# Reshaping a minibinder for an Acidilobus endonuclease

The binder covers a patch of an Acidilobus endonuclease made mostly of loops, bordered by helices and strands, where aromatic and aliphatic side chains lie among charged ones. It is an 85-residue minibinder that meets this surface with helices 2, 4 and 5.

Target: MGVSRFHARLQYIVASYLKEKGYSVDVERCVDGIHHADVYADNGKETVIVEVETGYVPPIFIERAEEYLWARTIVKTIKYACLASEFYIATPSYVKMAVPSILLEPTDSYDEVLNASRLVGLYFGERWAEETLKRVHECRLTGLMLVNISRRGVKVLKGRELEALTTFNV

Starting binder: QSPLVAFQRSKDAKEFFRLLAKKYSERAPEELLELLEENEDDFGDDALIDDLLKEFRRLFEKYGVDDNYFYAFAAFFMQVVEDAQ

Predicted complex (target, then binder):
């Protein structure tokens, strides 16, 4: 799927924010020979990947949209988090994101890993369910970037700020 | 073509309206369309987007519509508005 103009606008706002923070920034950068990161930033010491989440959910999944987006966040984190120093999801400030706690802190619970794998498999197929089992322990979501479209601003949430957003427990 | 017409032609928007009517009320998609029509001239105004989204959210709350419907609508709406500019 080519990106919509709205998706591209969110990428631009994030890119501008990171440029103001002193990063050199690429959009739609191929990072592993296969996947293209929405925004890739490098300041010589740290690298950052940001993936844009517009909040789109296929209507077939609308009744389970929080679960769908929860699983999609895991897939995106597995794809990109280990390819940069920091990994963020950027979303419009009006979108309610459920943040998987398994991506914030290591877990000793095999049941939590199995549940994450099952949900990823439900929406994104067996390949990604298997990748989740194998890799979720090593993949971390650094935070969220909340994008205000009207003001063209970015608010970064990480650490304890994210814990308030993990109330969705499937 | 106008943003409203583009939105109404969208496959996802049609399915969204159908689900909204089926689960909650035939009045909900009717009022949503009225709100879209009343505000069509403002769709391209970034300064008014937050206020407009608040009006859409209030409408969904009026009918007791689950927040997931609002978030899906907002995504469809913003995509159409940006593509029409």
């Amino acid at each position: 799927m080519g990106v919509s103009r709205f998706h591209a606008r969110l990428q631009y706002i994030v890119a501008s924010y990171l440029k103001e923070k002193g990063y050199s920034v690429d959009v739609e950068r191929c990072v592993d020979g296969i996947h293209h990161a929405d925004v890739y930033a490098d300041n010589g010491k740290e690298t950052v990947i940001v993936e844009v989440e517009t909040g789109y959910v296929p209507p077939i999944f609308i009744e389970r949209a929080e679960e769908y987006l929860w699983a999609r966040t895991i897939v995106k984190t597995i794809k990109y988090a280990c390819l940069a120093s920091e990994f963020y999801i950027a979303t419009p400030s009006y979108v309610k994101m459920a943040v998987p706690s398994i991506l914030l802190e290591p877990t000793d619970s095999y049941d939590e890993v199995l549940n994450a794998s099952r949900l990823v498999g439900l929406y994104f197929g067996e390949r990604w369910a298997e990748e989740t089992l194998k890799r979720v322990h090593e993949c971390r979501l650094t935070g969220l970037m909340l994008v205000n479209i009207s003001r063209r601003g970015v608010k970064v949430l990480k650490g304890r700020e994210l814990e308030a957003l993990t109330t969705f427990n499937v | 073509q106008s943003p409203l017409v583009a939105f109404q032609r969208s496959k996802d928007a049609k399915e969204f309206f159908r689900l909204l009517a089926k689960k909650y009320s035939e009045r909900a998609p009717e009022e949503l369309l009225e709100l879209l029509e009343e505000n069509e001239d403002d769709f391209g105004d970034d300064a008014l987007i937050d206020d407009l989204l608040k009006e859409f959210r209030r409408l969904f709350e009026k009918y007791g519509v689950d927040d997931n419907y609002f978030y899906a609508f907002a995504a469809f709406f913003m995509q159409v508005v940006e593509d029409a500019q």

All structures are computed, and each mutation's effect is inferred from those predictions rather than measured. Mutations always refer to the binder, and each candidate is built on and compared with the running best, initially the starting design.

## F70Y and A72K

Q: In helix 5, F70 has no steady target contact, while A72 rests against target I62. Is the F70Y/A72K candidate predicted to bind more strongly?

A: No, far more weakly. No reliable bound arrangement emerges. A long, charged lysine may fit poorly beside I62, though F70Y could also be responsible.

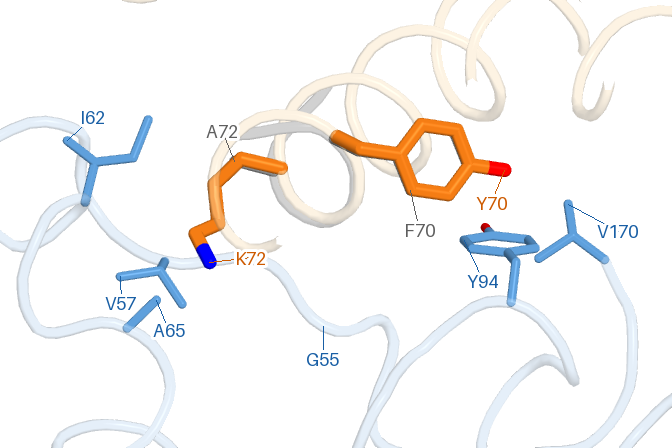
A72K and F70Y near target V57, I62 and Y94, with old side chains gray, new ones orange and target residues blue. Here and below, any dashes link polar atoms that lie close in one sampled model; the text follows the consensus of the predictions, so the two can differ.

## Y71D

Q: Y71, in helix 5, lies against target Y94 and K96. Would Y71D hurt the modelled grip?

A: Yes, it would weaken it. Aspartate touches target V95 and hydrogen-bonds to the K96 backbone, and new salt bridges form elsewhere. These apparently cannot replace the ring's broad nonpolar surface.

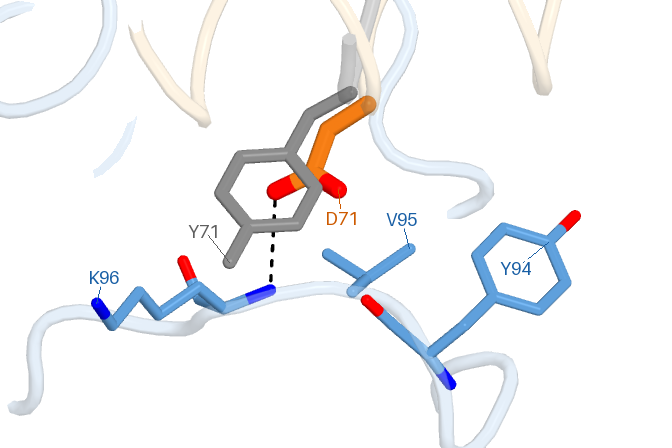
Y71D beside target Y94, V95 and K96.

## A75T and F76E

Q: Further along helix 5, A75 sits against target G55 and F76 against target Y56. Does predicted binding improve with A75T and F76E?

A: No, it is much worse, and the binder's placement becomes uncertain. Threonine may crowd the glycine, or glutamate may bury a charge against the tyrosine.

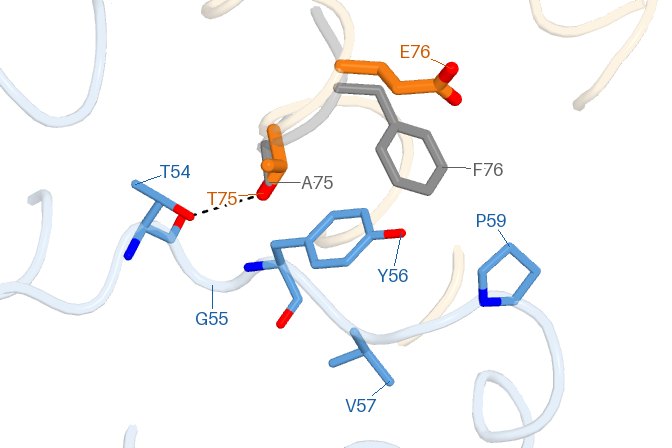
A75T and F76E near target G55, Y56 and P59.

## K23R

Q: K23, in helix 2, touches target E63 and forms a salt bridge with it. Does K23R improve the interface?

A: No, predicted binding is essentially unchanged. Arginine keeps the bridge, so either positive side chain seems adequate.

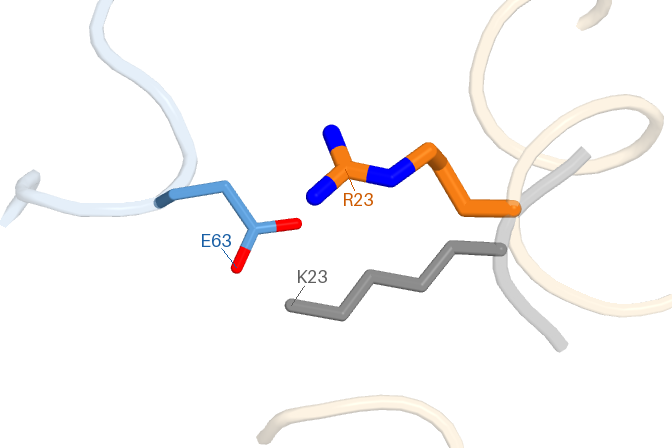
K23R beside target E63.

## A74W and M78K

Q: In helix 5, A74 meets target Y94 and M78 meets target F6. Do A74W and M78K make a stronger predicted binder?

A: No, a roughly equivalent one. Tryptophan lies against Y94 and hydrogen-bonds to it, while lysine still touches F6 but brings positive charge near target R9. Gains and costs may cancel.

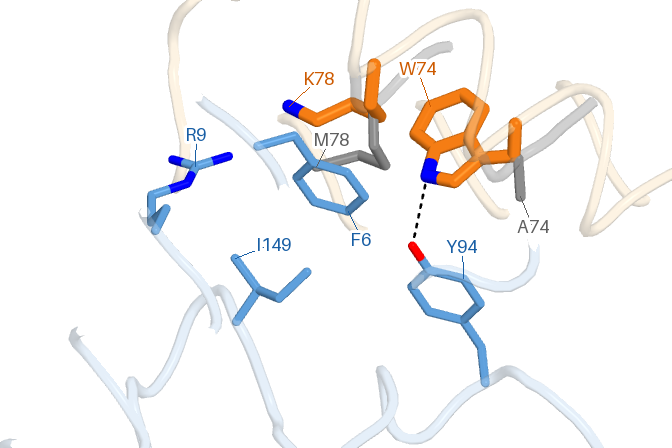
A74W and M78K with target F6, R9 and Y94.

## A72N

Q: Would replacing A72, the small neighbour of target I62, with asparagine loosen the binder's hold?

A: No, it is predicted to tighten it, and A72N joins the running best. Asparagine keeps the I62 contact, reaches target Y56 and hydrogen-bonds to the backbone of target V57. A compact, neutral amide seems well suited to this loop's available backbone.

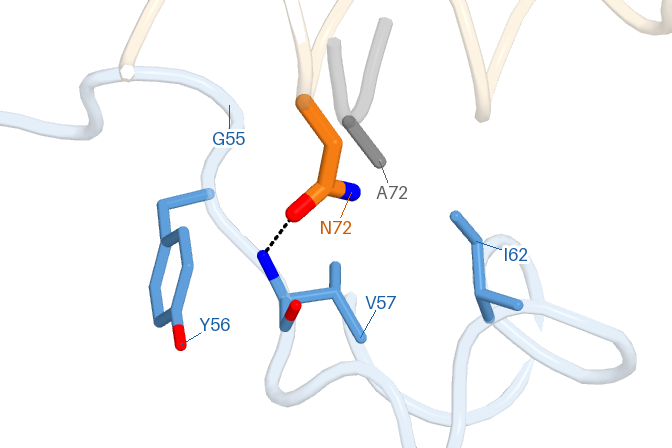
A72N among target Y56, V57 and I62.

## L53V and Y69F

Q: L53, in helix 4, leans on target Y94. Y69, in helix 5, touches target I62 and E63, hydrogen-bonding to the latter. Is modelled binding better with L53V and Y69F?

A: No, worse. The shorter valine loses steady contact with the target, and phenylalanine retains only I62. Either loss could matter.

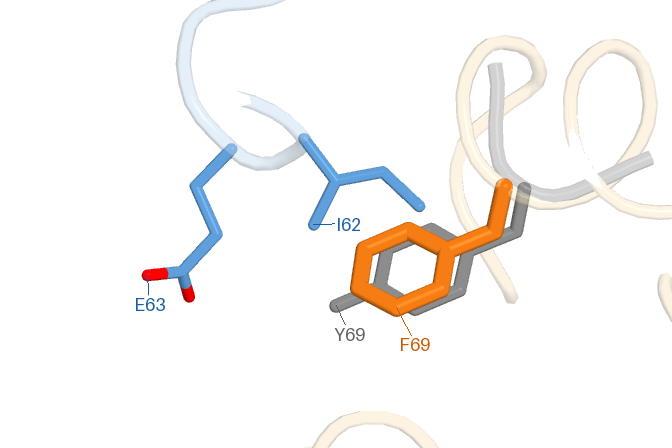
Y69F beside target I62 and E63.

## Y69F and E82Y

Q: Y69 hydrogen-bonds to target E63, and E82, late in helix 5, touches target R5 and forms a salt bridge with R9. Do Y69F and E82Y improve the fit?

A: Yes, predicted binding improves, and both carry forward. F69 again keeps only I62. Y82 preserves a backbone hydrogen bond with R5, hydrogen-bonds to R9 and spreads across R5, F6 and R9. Its broad ring plausibly outweighs the lost salt bridge, although it is not tested alone.

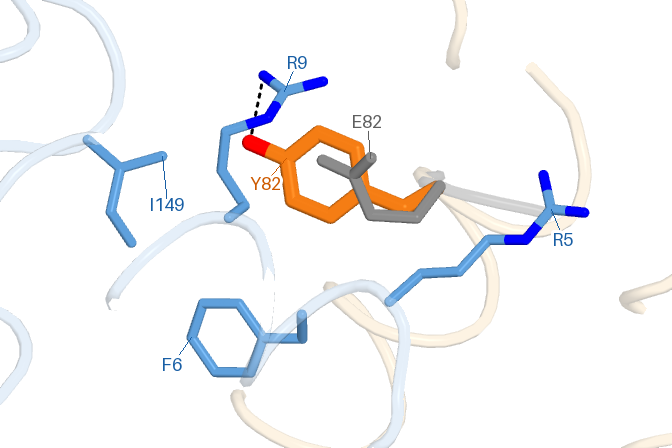
E82Y with target R5, F6 and R9.

## V5E, D50E and N68S

Q: V5, in helix 1, makes no lasting target contact. D50, in helix 4, hydrogen-bonds to target S150, and N68, in helix 5, touches target A65. Is the V5E/D50E/N68S candidate expected to bind more strongly?

A: No, about equally. E5 stays off the interface, E50 keeps the S150 bond, and S68 hydrogen-bonds to the backbone of target I62. The changes look like even trades.

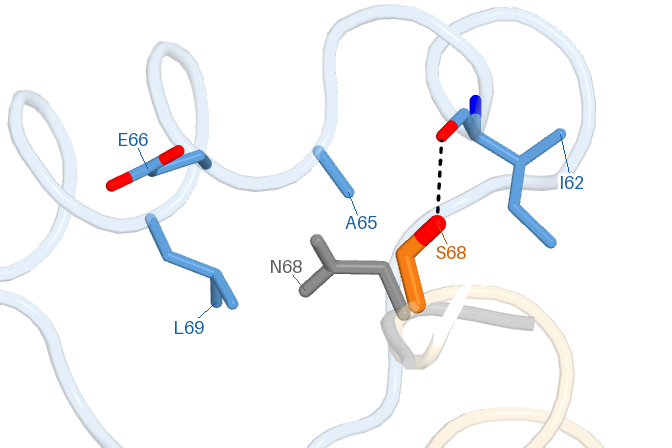
N68S near target I62, A65 and E66.

## N68S and F69A

Q: N68 touches target A65, and F69 covers target I62. Would N68S with F69A hurt predicted binding?

A: Yes, severely. Serine still meets A65, but alanine loses the target, and binder F16, L19 and K23 lose contacts with target I62, P59 and E63, respectively. Since N68S is tolerated in the previous candidate, the missing ring is the likelier cause. It may also support helix 2.

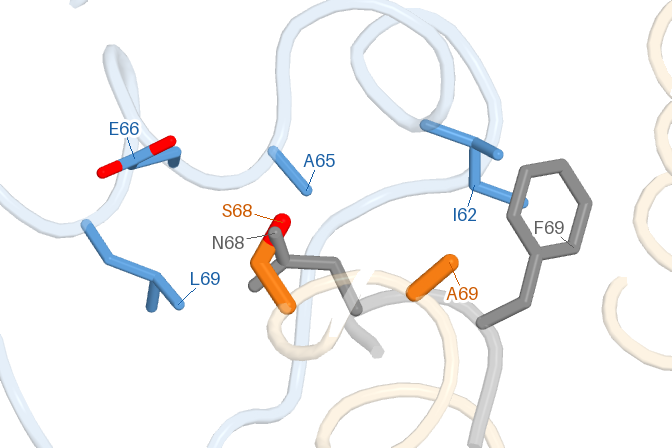
N68S and F69A near target I62, A65 and E66.

## D50E and F76I

Q: D50 hydrogen-bonds to target S150, and F76 presses against target Y56. Does the binder hold on better with D50E and F76I?

A: Yes, better in the model, and both are kept. E50 hydrogen-bonds to target S93 and the I149 backbone, with a backbone bond to S150 as well. I76 maintains the Y56 contact. Glutamate's reach may help, but its earlier appearance brings no net gain, so any benefit seems to depend on the accompanying mutations.

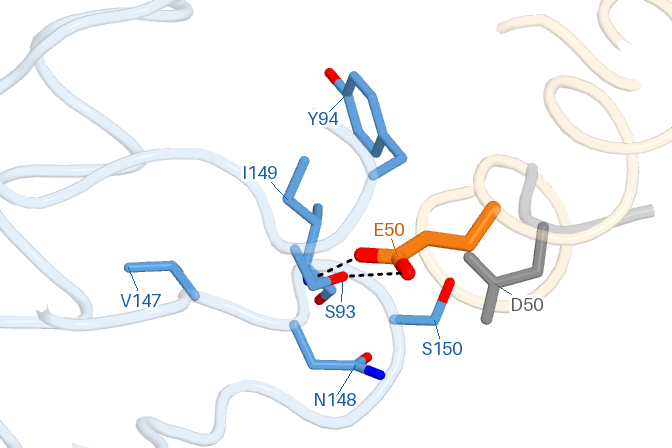
D50E near target S93, I149 and S150.

## N68R

Q: N68 sits against target A65. Does N68R make the surfaces more complementary?

A: Not to any net effect, as computed binding stays level. Arginine reaches target I62, E63 and E66, forming a salt bridge with E66. Contacts lost elsewhere, including binder F69 with target E63, may offset this.

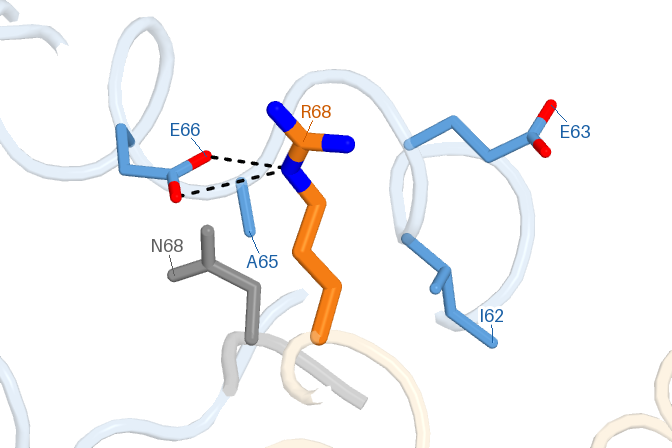
N68R among target I62, E63, A65 and E66.

## E15L, E34K and D46E

Q: E15, in helix 2, touches target P59, while E34, in helix 3, has no regular target partner. D46, in helix 4, forms a salt bridge with target R9, touches I149 and makes a backbone hydrogen bond with S150. Do E15L, E34K and D46E strengthen predicted binding?

A: Yes, and all three enter the running best. E46 keeps those interactions and also bridges to target R152. L15 offers P59 a more hydrophobic partner, and K34 stays off the interface. Both interface changes could help, but neither is isolated.

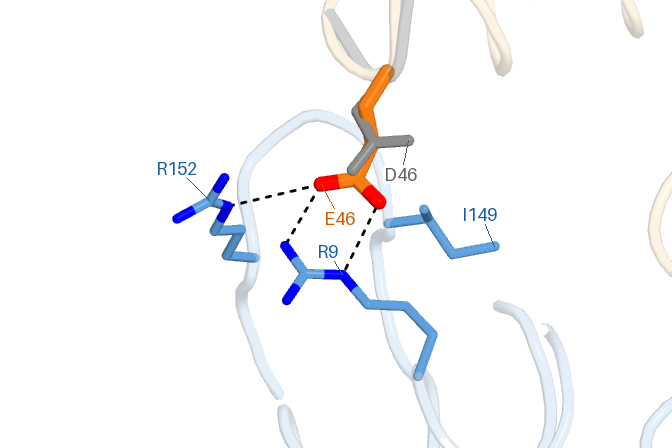
D46E with target R9, I149 and R152.

## K11P, L19I and Q79M

Q: In helix 2, K11 has no stable target contact and L19 touches target P59. In helix 5, Q79 meets target S4. Would K11P, L19I and Q79M weaken the grip?

A: No, predicted binding holds steady. P11 remains off the interface, I19 adds target I62 as binder F16 loses it, and M79 adds target F6 and Y56. The contacts do not explain why this wider coverage brings no gain.

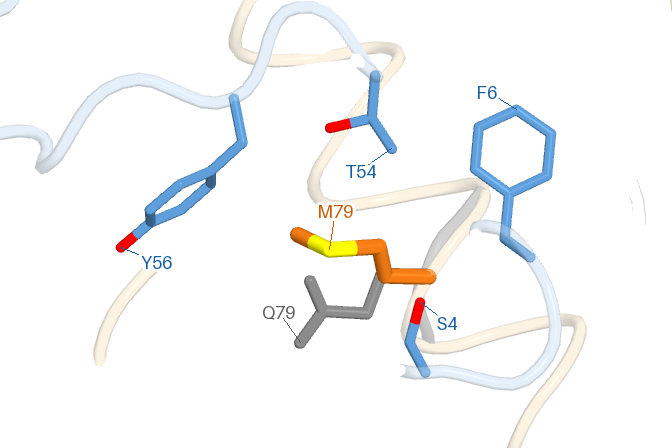
Q79M near target S4, F6 and Y56.

## L53V, D67E and Y71I

Q: L53 touches target Y94, D67 in helix 5 has no steady partner, and Y71 now lies against target V95 and K96. Is binding expected to be better with L53V, D67E and Y71I?

A: No, about the same. Valine retains Y94 this time, E67 only grazes target E66, Y94 and K96, and I71 meets target G55. Unlike aspartate, isoleucine keeps position 71 nonpolar, which may explain the tolerance.

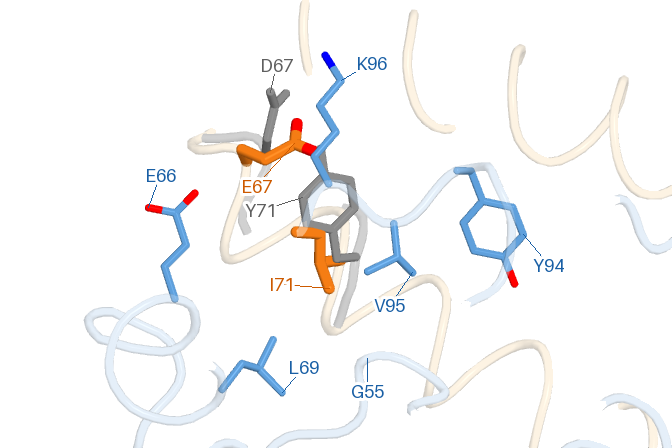
Y71I and D67E near target G55, E66, Y94 and K96.

## The resulting design

The overall best carries E15L, E34K, D46E, D50E, Y69F, A72N, F76I and E82Y. It is predicted to bind far better than the start, with a confidently modelled interface.

Final binder: QSPLVAFQRSKDAKLFFRLLAKKYSERAPEELLKLLEENEDDFGDEALIEDLLKEFRRLFEKYGVDDNFFYNFAAIFMQVVYDAQ

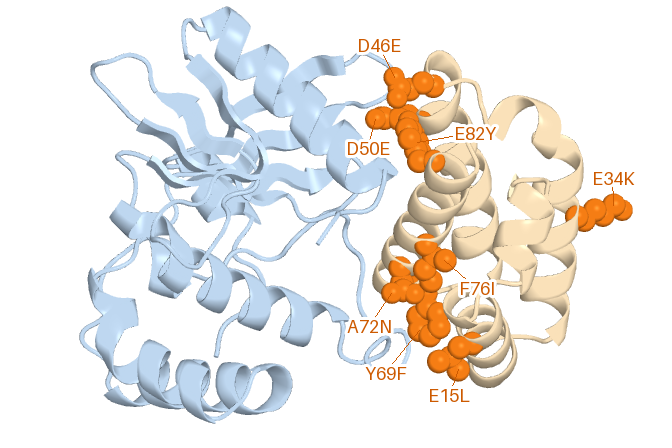
The final complex, with the target pale blue, the binder pale orange and the changed side chains as orange spheres.

## What this target wants

The predictions favor nonpolar cover over target Y56, P59 and I62, supplied by binder L15, F16, L19, I76 and an aromatic ring at 69. Beside these, asparagine at 72 suits the target's V57 backbone, which is the one gain traced to a single mutation.

Elsewhere, they favor designs with glutamate at 46 for target R9 and R152, glutamate at 50 for target S93, I149 and S150, and tyrosine at 82 across target R5, F6 and R9. Binder 23 can be lysine or arginine opposite target E63, and nonpolar bulk at 53 and 71 suits the region around target Y94.

They argue against aspartate at 71, alanine at 69, and the F70Y/A72K and A75T/F76E pairs. Extra contacts or salt bridges alone do not ensure stronger predicted binding.